Client: The target is the bacterial protein YjcQ: MLKIYDKAQWHIDGGEDKISVVDKLKIILYFLLDRGLLSSEGKEIVDLGIDSSISIHEKMLTQEGQKFMDEYYDKVIGKSKKEIIAALEKDFDDFRL

The starting minibinder is: SKSVKQRVRERLDKILSRFEKEMGMEVPDEVLNDPIFKAKMDRVQKAIEELPDEDNDEALMKELNSDLYTIAKKLDEYAEKVRAAQ

This is the structural model for those sequences.
């Protein structure tokens, strides 16, 4: 079964604003792209554009990206946009050690 | 100006109705008996049953939105599991 880390629709179902949810997931996906953690499929999906149908799943990630997301992503889900950036940066620094 | 109770009920109904429409089935026992799903569903249903009709506690609403997120996630994970087995 394909592991899905998050979907925009899950947050929208929970009552969050569509634009705000998409913006948060863009931050996460661009962070992963910038750190070389997206697979070729992940890069193609981001290039096509991120909208409210987006999910973050294991095939979008390199093996290293999967390990990072497995360990750290649940800690990030509930954070604000500002908090997510700082948390991801700290987690990636910890991950690389 | 809908109460917390009304908003939570409406969101839960939408989530469950979409699952039933897309899957052609009621929520199965495998999902209902998942401890995390059960805990979140119990809290949401308790809020629907027990909150006053005039309650506008936005901190409570935020907590219940998180529960609704988890409910939606668990249902979708089951749906993907079924599709992958077909």
């Amino acid at each position: 079964m394909l592991k899905i880390y998050d979907k925009a629709q899950w947050h929208i179902d929970g009552g969050e604003d569509k634009i705000s949810v998409v913006d948060k997931l863009k931050i996460i996906l661009y962070f992963l792209l910038d750190r070389g953690l997206l697979s070729s499929e992940g890069k193609e999906i981001v290039d096509l554009g991120i909208d409210s149908s987006i999910s973050i799943h294991e095939k979008m990630l390199t093996q290293e990206g999967q390990k990072f997301m497995d360990e750290y992503y649940d800690k990030v889900i509930g954070k604000s946009k500002k908090e997510i950036i700082a948390a991801l940066e700290k987690d990636f620094d910890d991950f690389r050690l | 100006s809908k109460s917390v109770k009304q908003r939570v009920r409406e969101r839960l109904d939408k989530i469950l109705s979409r699952f039933e429409k897309e899957m052609g089935m009621e929520v199965p026992d495998e999902v209902l008996n998942d401890p995390i799903f059960k805990a979140k569903m119990d809290r949401v249903q308790k809020a629907i049953e027990e909150l006053p009709d005039e309650d506008n506690d936005e901190a409570l609403m935020k907590e219940l939105n998180s529960d609704l997120y988890t409910i939606a996630k668990k249902l979708d994970e089951y749906a993907e599991k079924v599709r992958a087995a077909q």

Consultant: All structures and mutation effects here are computed predictions, not measurements.

Client: What do R18K and L68I do? Binder R18 forms a salt bridge with target D13, and L68 grazes target D13 and G14.

Consultant: Computed binding holds about level, so the start remains the reference. K18 loses the bridge and only brushes target Q9 and D13, while I68 rests against G14. Loss and gain may cancel.

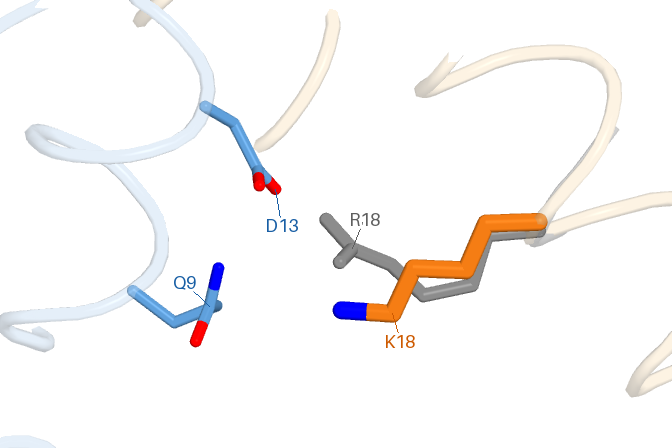
R18K near target Q9 and D13, with the old side chain gray, the new one orange and target residues blue. The close-ups each come from a single predicted structure, whose polar contacts are dashed; the text follows the consensus of the predictions, so the two can differ.

Client: And E77Q, where the glutamate just reaches target M1?

Consultant: Computed binding goes up, making this the reference. Q77 lightly touches target W10, and binder L68 settles against G14. Shedding a charge may help, but these small contact changes explain little.

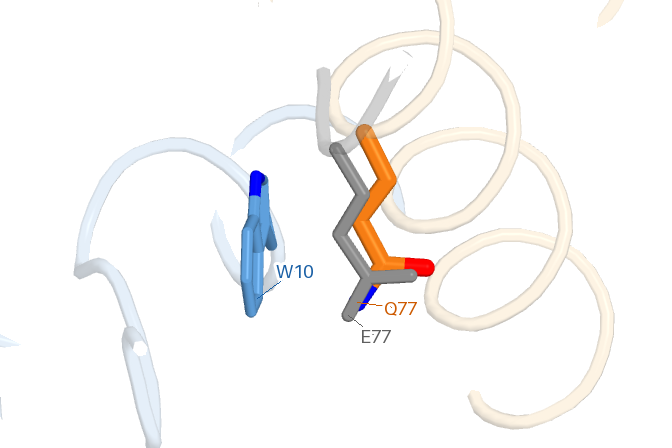
E77Q beside target W10.

Client: What about I15E with N65Y? I15 lies against target D13, and N65 against G14.

Consultant: Computed binding goes down sharply, with no reliable pose. A glutamate beside the target's acidic D13 could be repelled, though either mutation might be responsible.

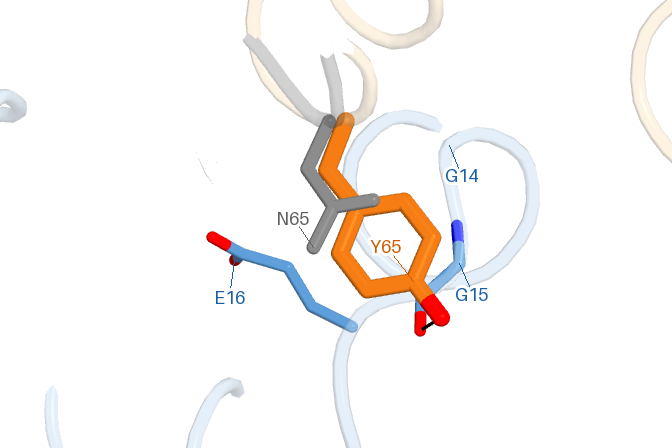
N65Y with target G14, G15 and E16.

Client: Suppose L68S comes with Q77R. L68 sits on target G14, and Q77 skims W10.

Consultant: That sends computed binding down. R77 hydrogen-bonds to the backbone of target I4, but S68 hardly reaches D13 or G14. Serine may be too short to cover that surface.

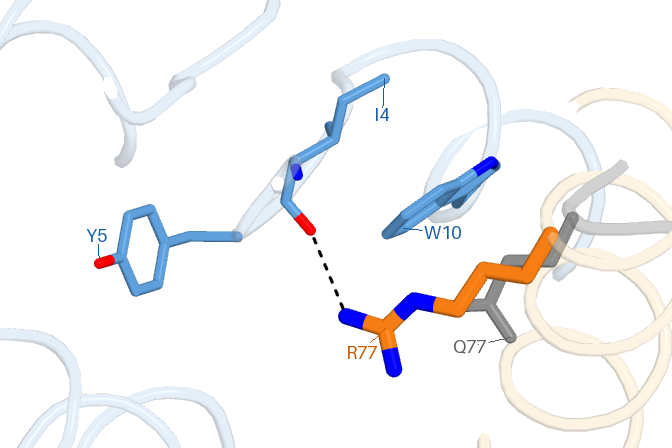
Q77R among target I4, Y5 and W10.

Client: How does R11S fare with N65Y? R11 lies along target D13 to G15, and N65 meets G14.

Consultant: Computed binding goes up, and both mutations join the reference. S11 keeps only faint contact, while Y65 covers target G14 to E16 and hydrogen-bonds to the G15 backbone. Glycines leave the backbone exposed, which plausibly suits a flat ring. This also points to I15E as the earlier problem.

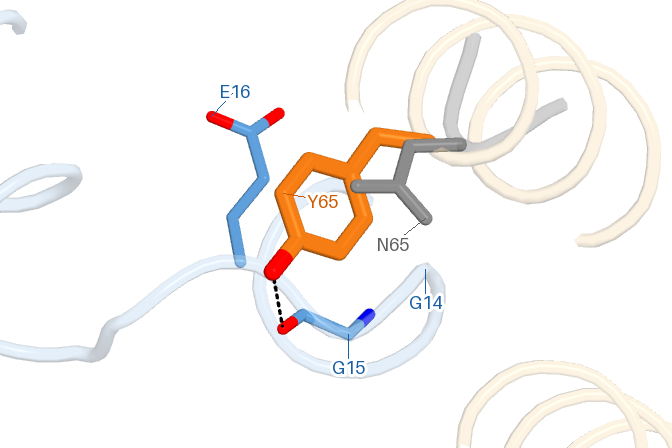
N65Y alongside target G14, G15 and E16.

Client: Consider I15H and L68H, replacing residues that rest on target D13 and G14, respectively.

Consultant: Computed binding goes far down, and the binder has no dependable placement. Two rigid, polar rings may fit poorly here, but their effects can't be separated.

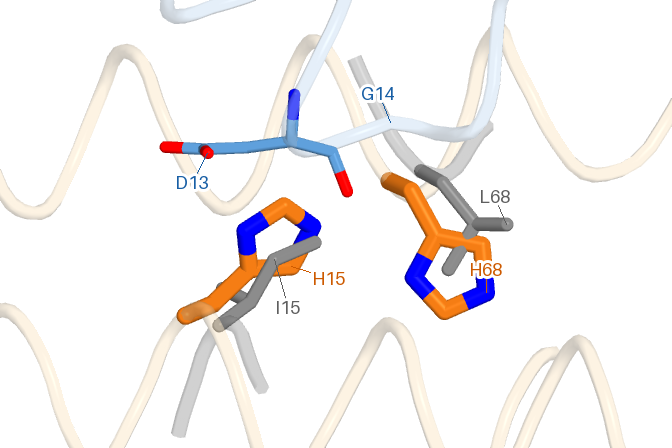
I15H and L68H near target D13 and G14.

Client: What of S11N with D76E? S11 grazes target D13 to G15. D76 forms a salt bridge with target K7, and both leans on and hydrogen-bonds to W10.

Consultant: Down goes computed binding, by a lot. E76 keeps the bridge and the packing but loses the W10 hydrogen bond. New links, from N11 to the target's G14 backbone and from binder K73 to target D74, don't compensate. Aspartate's shorter reach may be important.

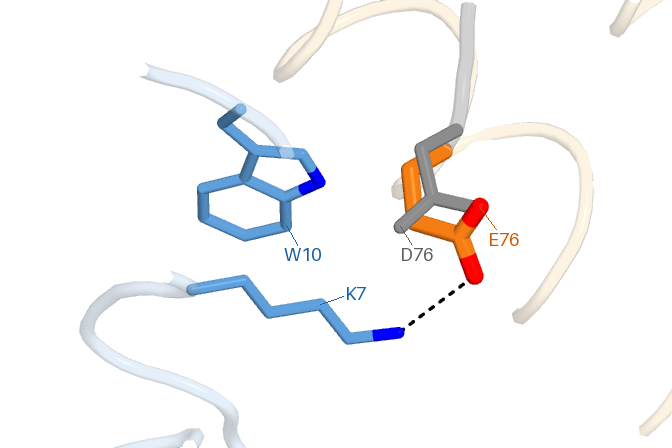
D76E with target K7 and W10.

Client: And L68E with Y69F? L68 covers target G14. Y69 hydrogen-bonds to target D6 and nestles against D6, W10 and H11.

Consultant: Computed binding goes down steeply, leaving no trustworthy pose. Phenylalanine lacks the hydroxyl for that hydrogen bond, and E68 puts negative charge near target D13. Either could be costly.

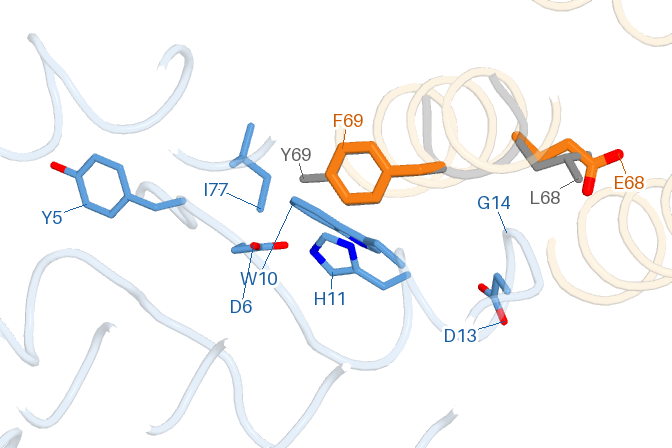
Y69F and L68E around target D6, W10, H11, D13 and G14.

Client: Take I15R and D76I. I15 touches target D13, while D76 engages K7 and W10.

Consultant: Computed binding goes down heavily, and the pose is uncertain. Isoleucine can make neither of D76's polar bonds, and arginine may crowd position 15 despite a charge that complements target D13.

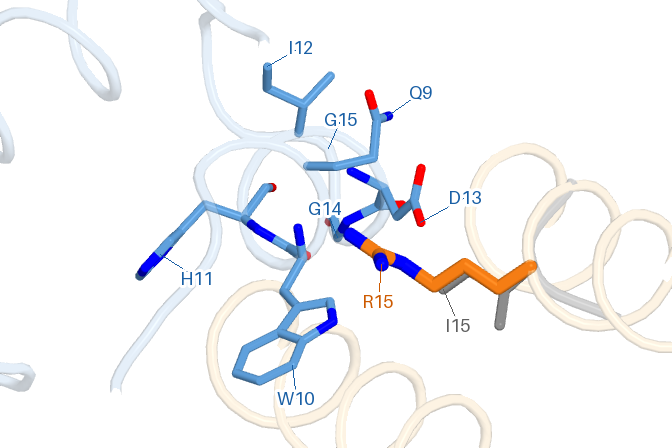
I15R laid onto the reference pose, near target Q9 to G15.

Client: What happens with Y69S and K73E? Y69 contacts target D6, W10 and H11, and K73 lies against W10.

Consultant: There is no credible pose, and computed binding goes well down. Serine removes the ring and glutamate reverses a charge, so both may disturb the packing around target W10.

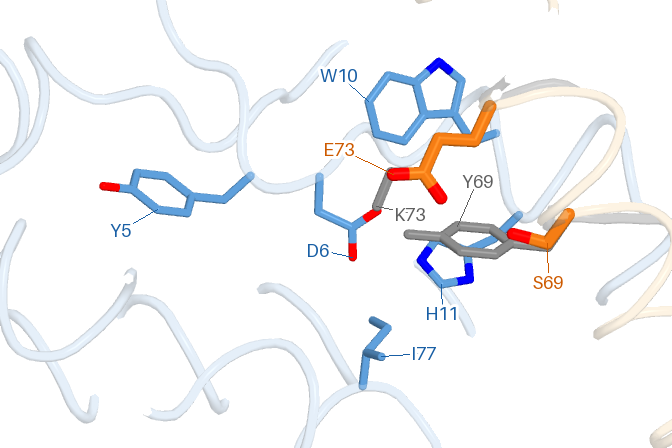
Y69S and K73E laid onto the reference pose, by target D6, W10 and H11.

Client: How about Y65I and Y69P? Y65 spans target G14 to E16, and Y69 meets D6, W10 and H11.

Consultant: Computed binding goes down. I65 only skims target G14 and E16, and P69 retains just H11. Binder S11 and K14 gain contacts with target G14 and D13, but apparently too little to replace two rings. Proline may also strain the binder's fourth helix.

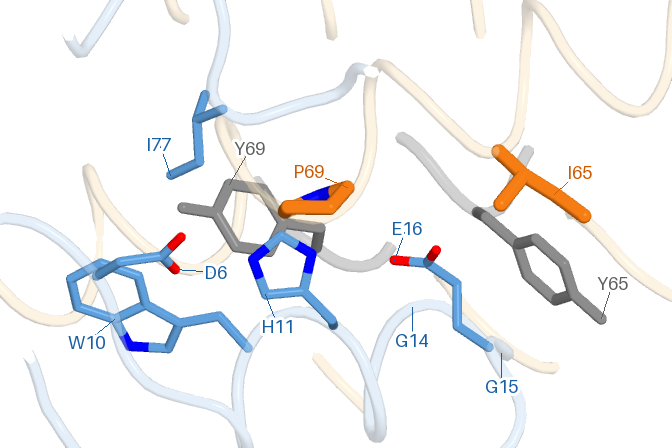
Y69P and Y65I facing target D6, W10, H11 and G14 to E16.

Client: What comes of S11I with L68Q? S11 brushes target D13 to G15, and L68 rests on G14.

Consultant: This pair takes computed binding up and becomes the reference. I11 fits against target G14 and G15, while Q68 keeps the G14 packing and hydrogen-bonds to its backbone. Both may contribute, one by covering the glycines and the other by offering an uncharged polar partner.

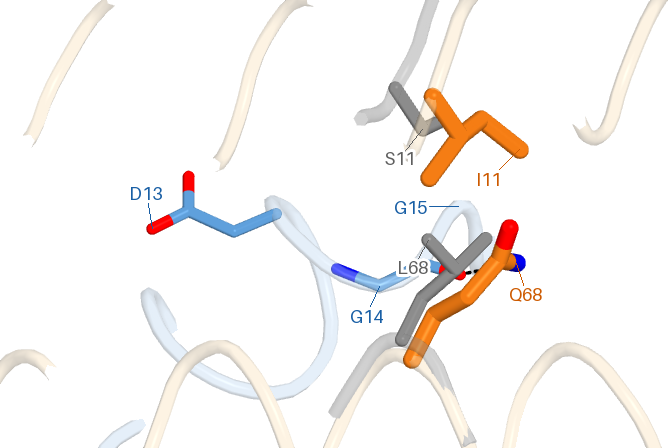
S11I and L68Q beside target D13, G14 and G15.

Client: And R18K with K81R? R18 pairs with target D13, and K81 scarcely reaches M1.

Consultant: Computed binding goes up, so the reference takes both. K18 keeps the salt bridge this time, and R81 lies against target M1, although binder Y65 loses its G15 hydrogen bond and E16 contact. Arginine's longer reach toward M1 may help, but its effect isn't isolated.

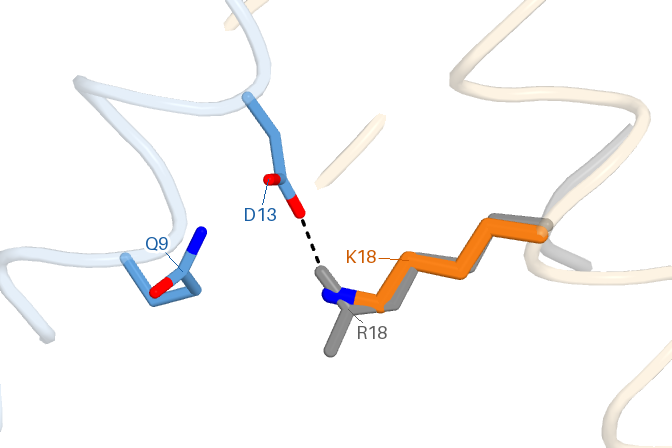
R18K next to target Q9 and D13.

Client: What about Y65L and E80L? Y65 sits on target G15, and E80 grazes M1 and K7.

Consultant: Computed binding goes down a long way, and the binder adopts a different pose. L65 has no stable contact, while L80 meets target D23, K26, I27 and Y30. Losing the ring while adding a greasy side chain may favor this other placement.

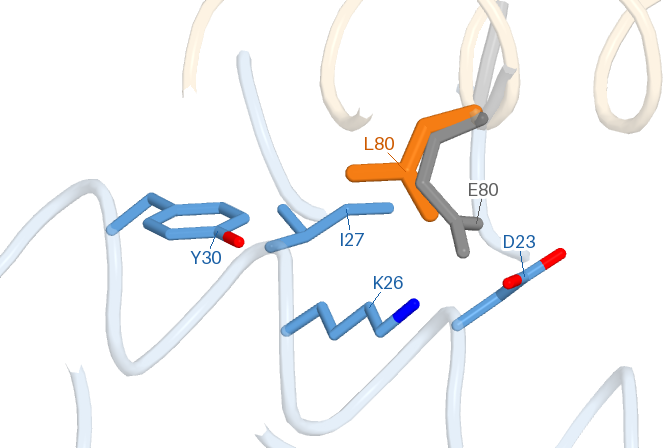
E80L with target D23, K26, I27 and Y30, the old binder laid onto the new pose.

Client: Suppose E80V comes with A84I. E80 lightly touches target M1 and K7, and A84 rests on M1.

Consultant: That drives computed binding far down. I84 still meets target M1, but V80 has no lasting contact. Glutamate's attraction to K7 may matter more than its faint contact suggests, or isoleucine may be too bulky.

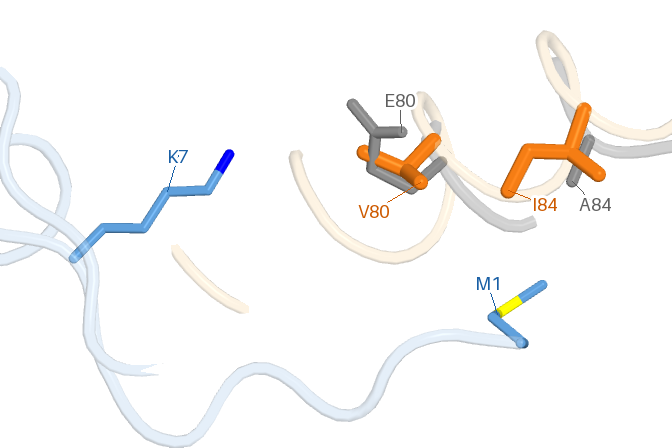
A84I and E80V near target M1 and K7.

Client: What does Y69K do alone, given the tyrosine's contacts with target D6, W10 and H11?

Consultant: Computed binding goes down sharply. K69 still touches target W10 and H11 but loses D6, and binder A84 leaves M1. Positive charge seems no substitute for a ring that holds a hydroxyl toward D6.

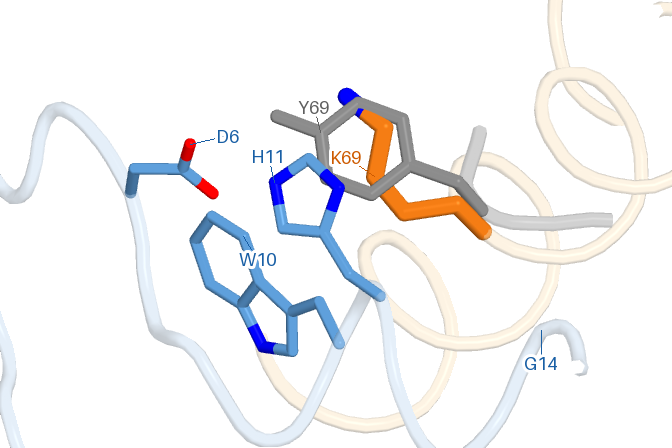
Y69K among target D6, W10, H11 and G14.

Client: And K73F alone, where the lysine lies against target W10?

Consultant: Computed binding goes down greatly, with no convincing pose. Lysine's slim, flexible chain may fit beside W10 where a rigid ring cannot, and its charge may suit nearby target D74.

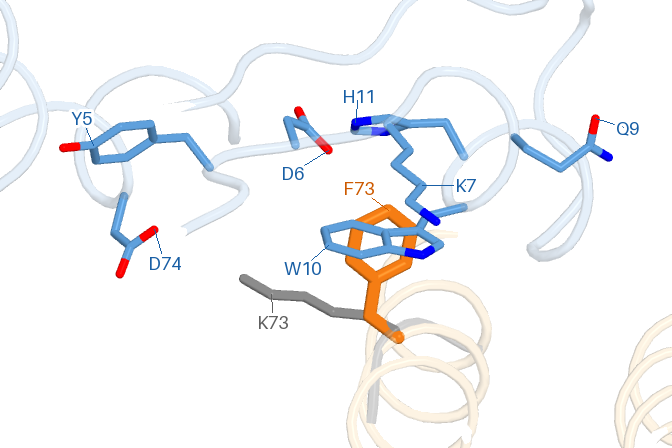
K73F laid onto the reference pose, near target K7, W10 and D74.

Client: What about K18R with Y69G? K18 bridges to target D13, and Y69 contacts D6, W10 and H11.

Consultant: Computed binding goes down steeply, and the pose shifts. R18 keeps the bridge, but G69 hardly touches target W10 and G14. The missing tyrosine is the likelier cause, since earlier references carry R18.

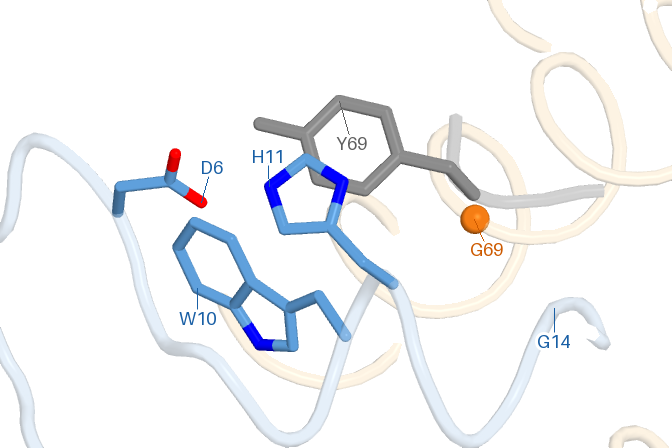
Y69G with target D6, W10, H11 and G14.

Client: Which design comes out best?

Consultant: The one carrying R11I, R18K, N65Y, L68Q, E77Q and K81R. Its computed binding is far above the start's, and its interface is confidently predicted: SKSVKQRVREILDKILSKFEKEMGMEVPDEVLNDPIFKAKMDRVQKAIEELPDEDNDEALMKELYSDQYTIAKKLDQYAERVRAAQ

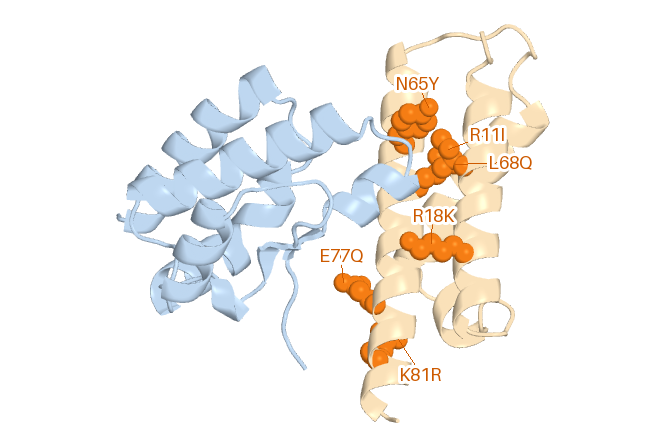
The final complex, with the target pale blue, the binder pale orange and side chains that differ from the start as orange spheres.

Client: So what does this target want from a binder?

Consultant: The predictions favor close packing around target W10, supported by well-placed polar bonds. On the binder's fourth helix, that means tyrosine at 69 reaching target D6, lysine at 73, aspartate at 76 linking K7 and W10, and neutral glutamine at 77.

Over target G14 and G15, they favor isoleucine at binder position 11, tyrosine at 65 and glutamine at 68. Target D13 suits isoleucine at 15 and a positive residue at 18, while arginine at 81 and alanine at 84 cover target M1.

They disfavor replacing binder Y69 or K73, and single mutations support both cautions. With less certainty, since the mutations come in pairs, they argue against charged or ring-bearing residues at 15, serine, histidine or glutamate at 68, replacing Y65 or D76, and hydrophobic residues at 80.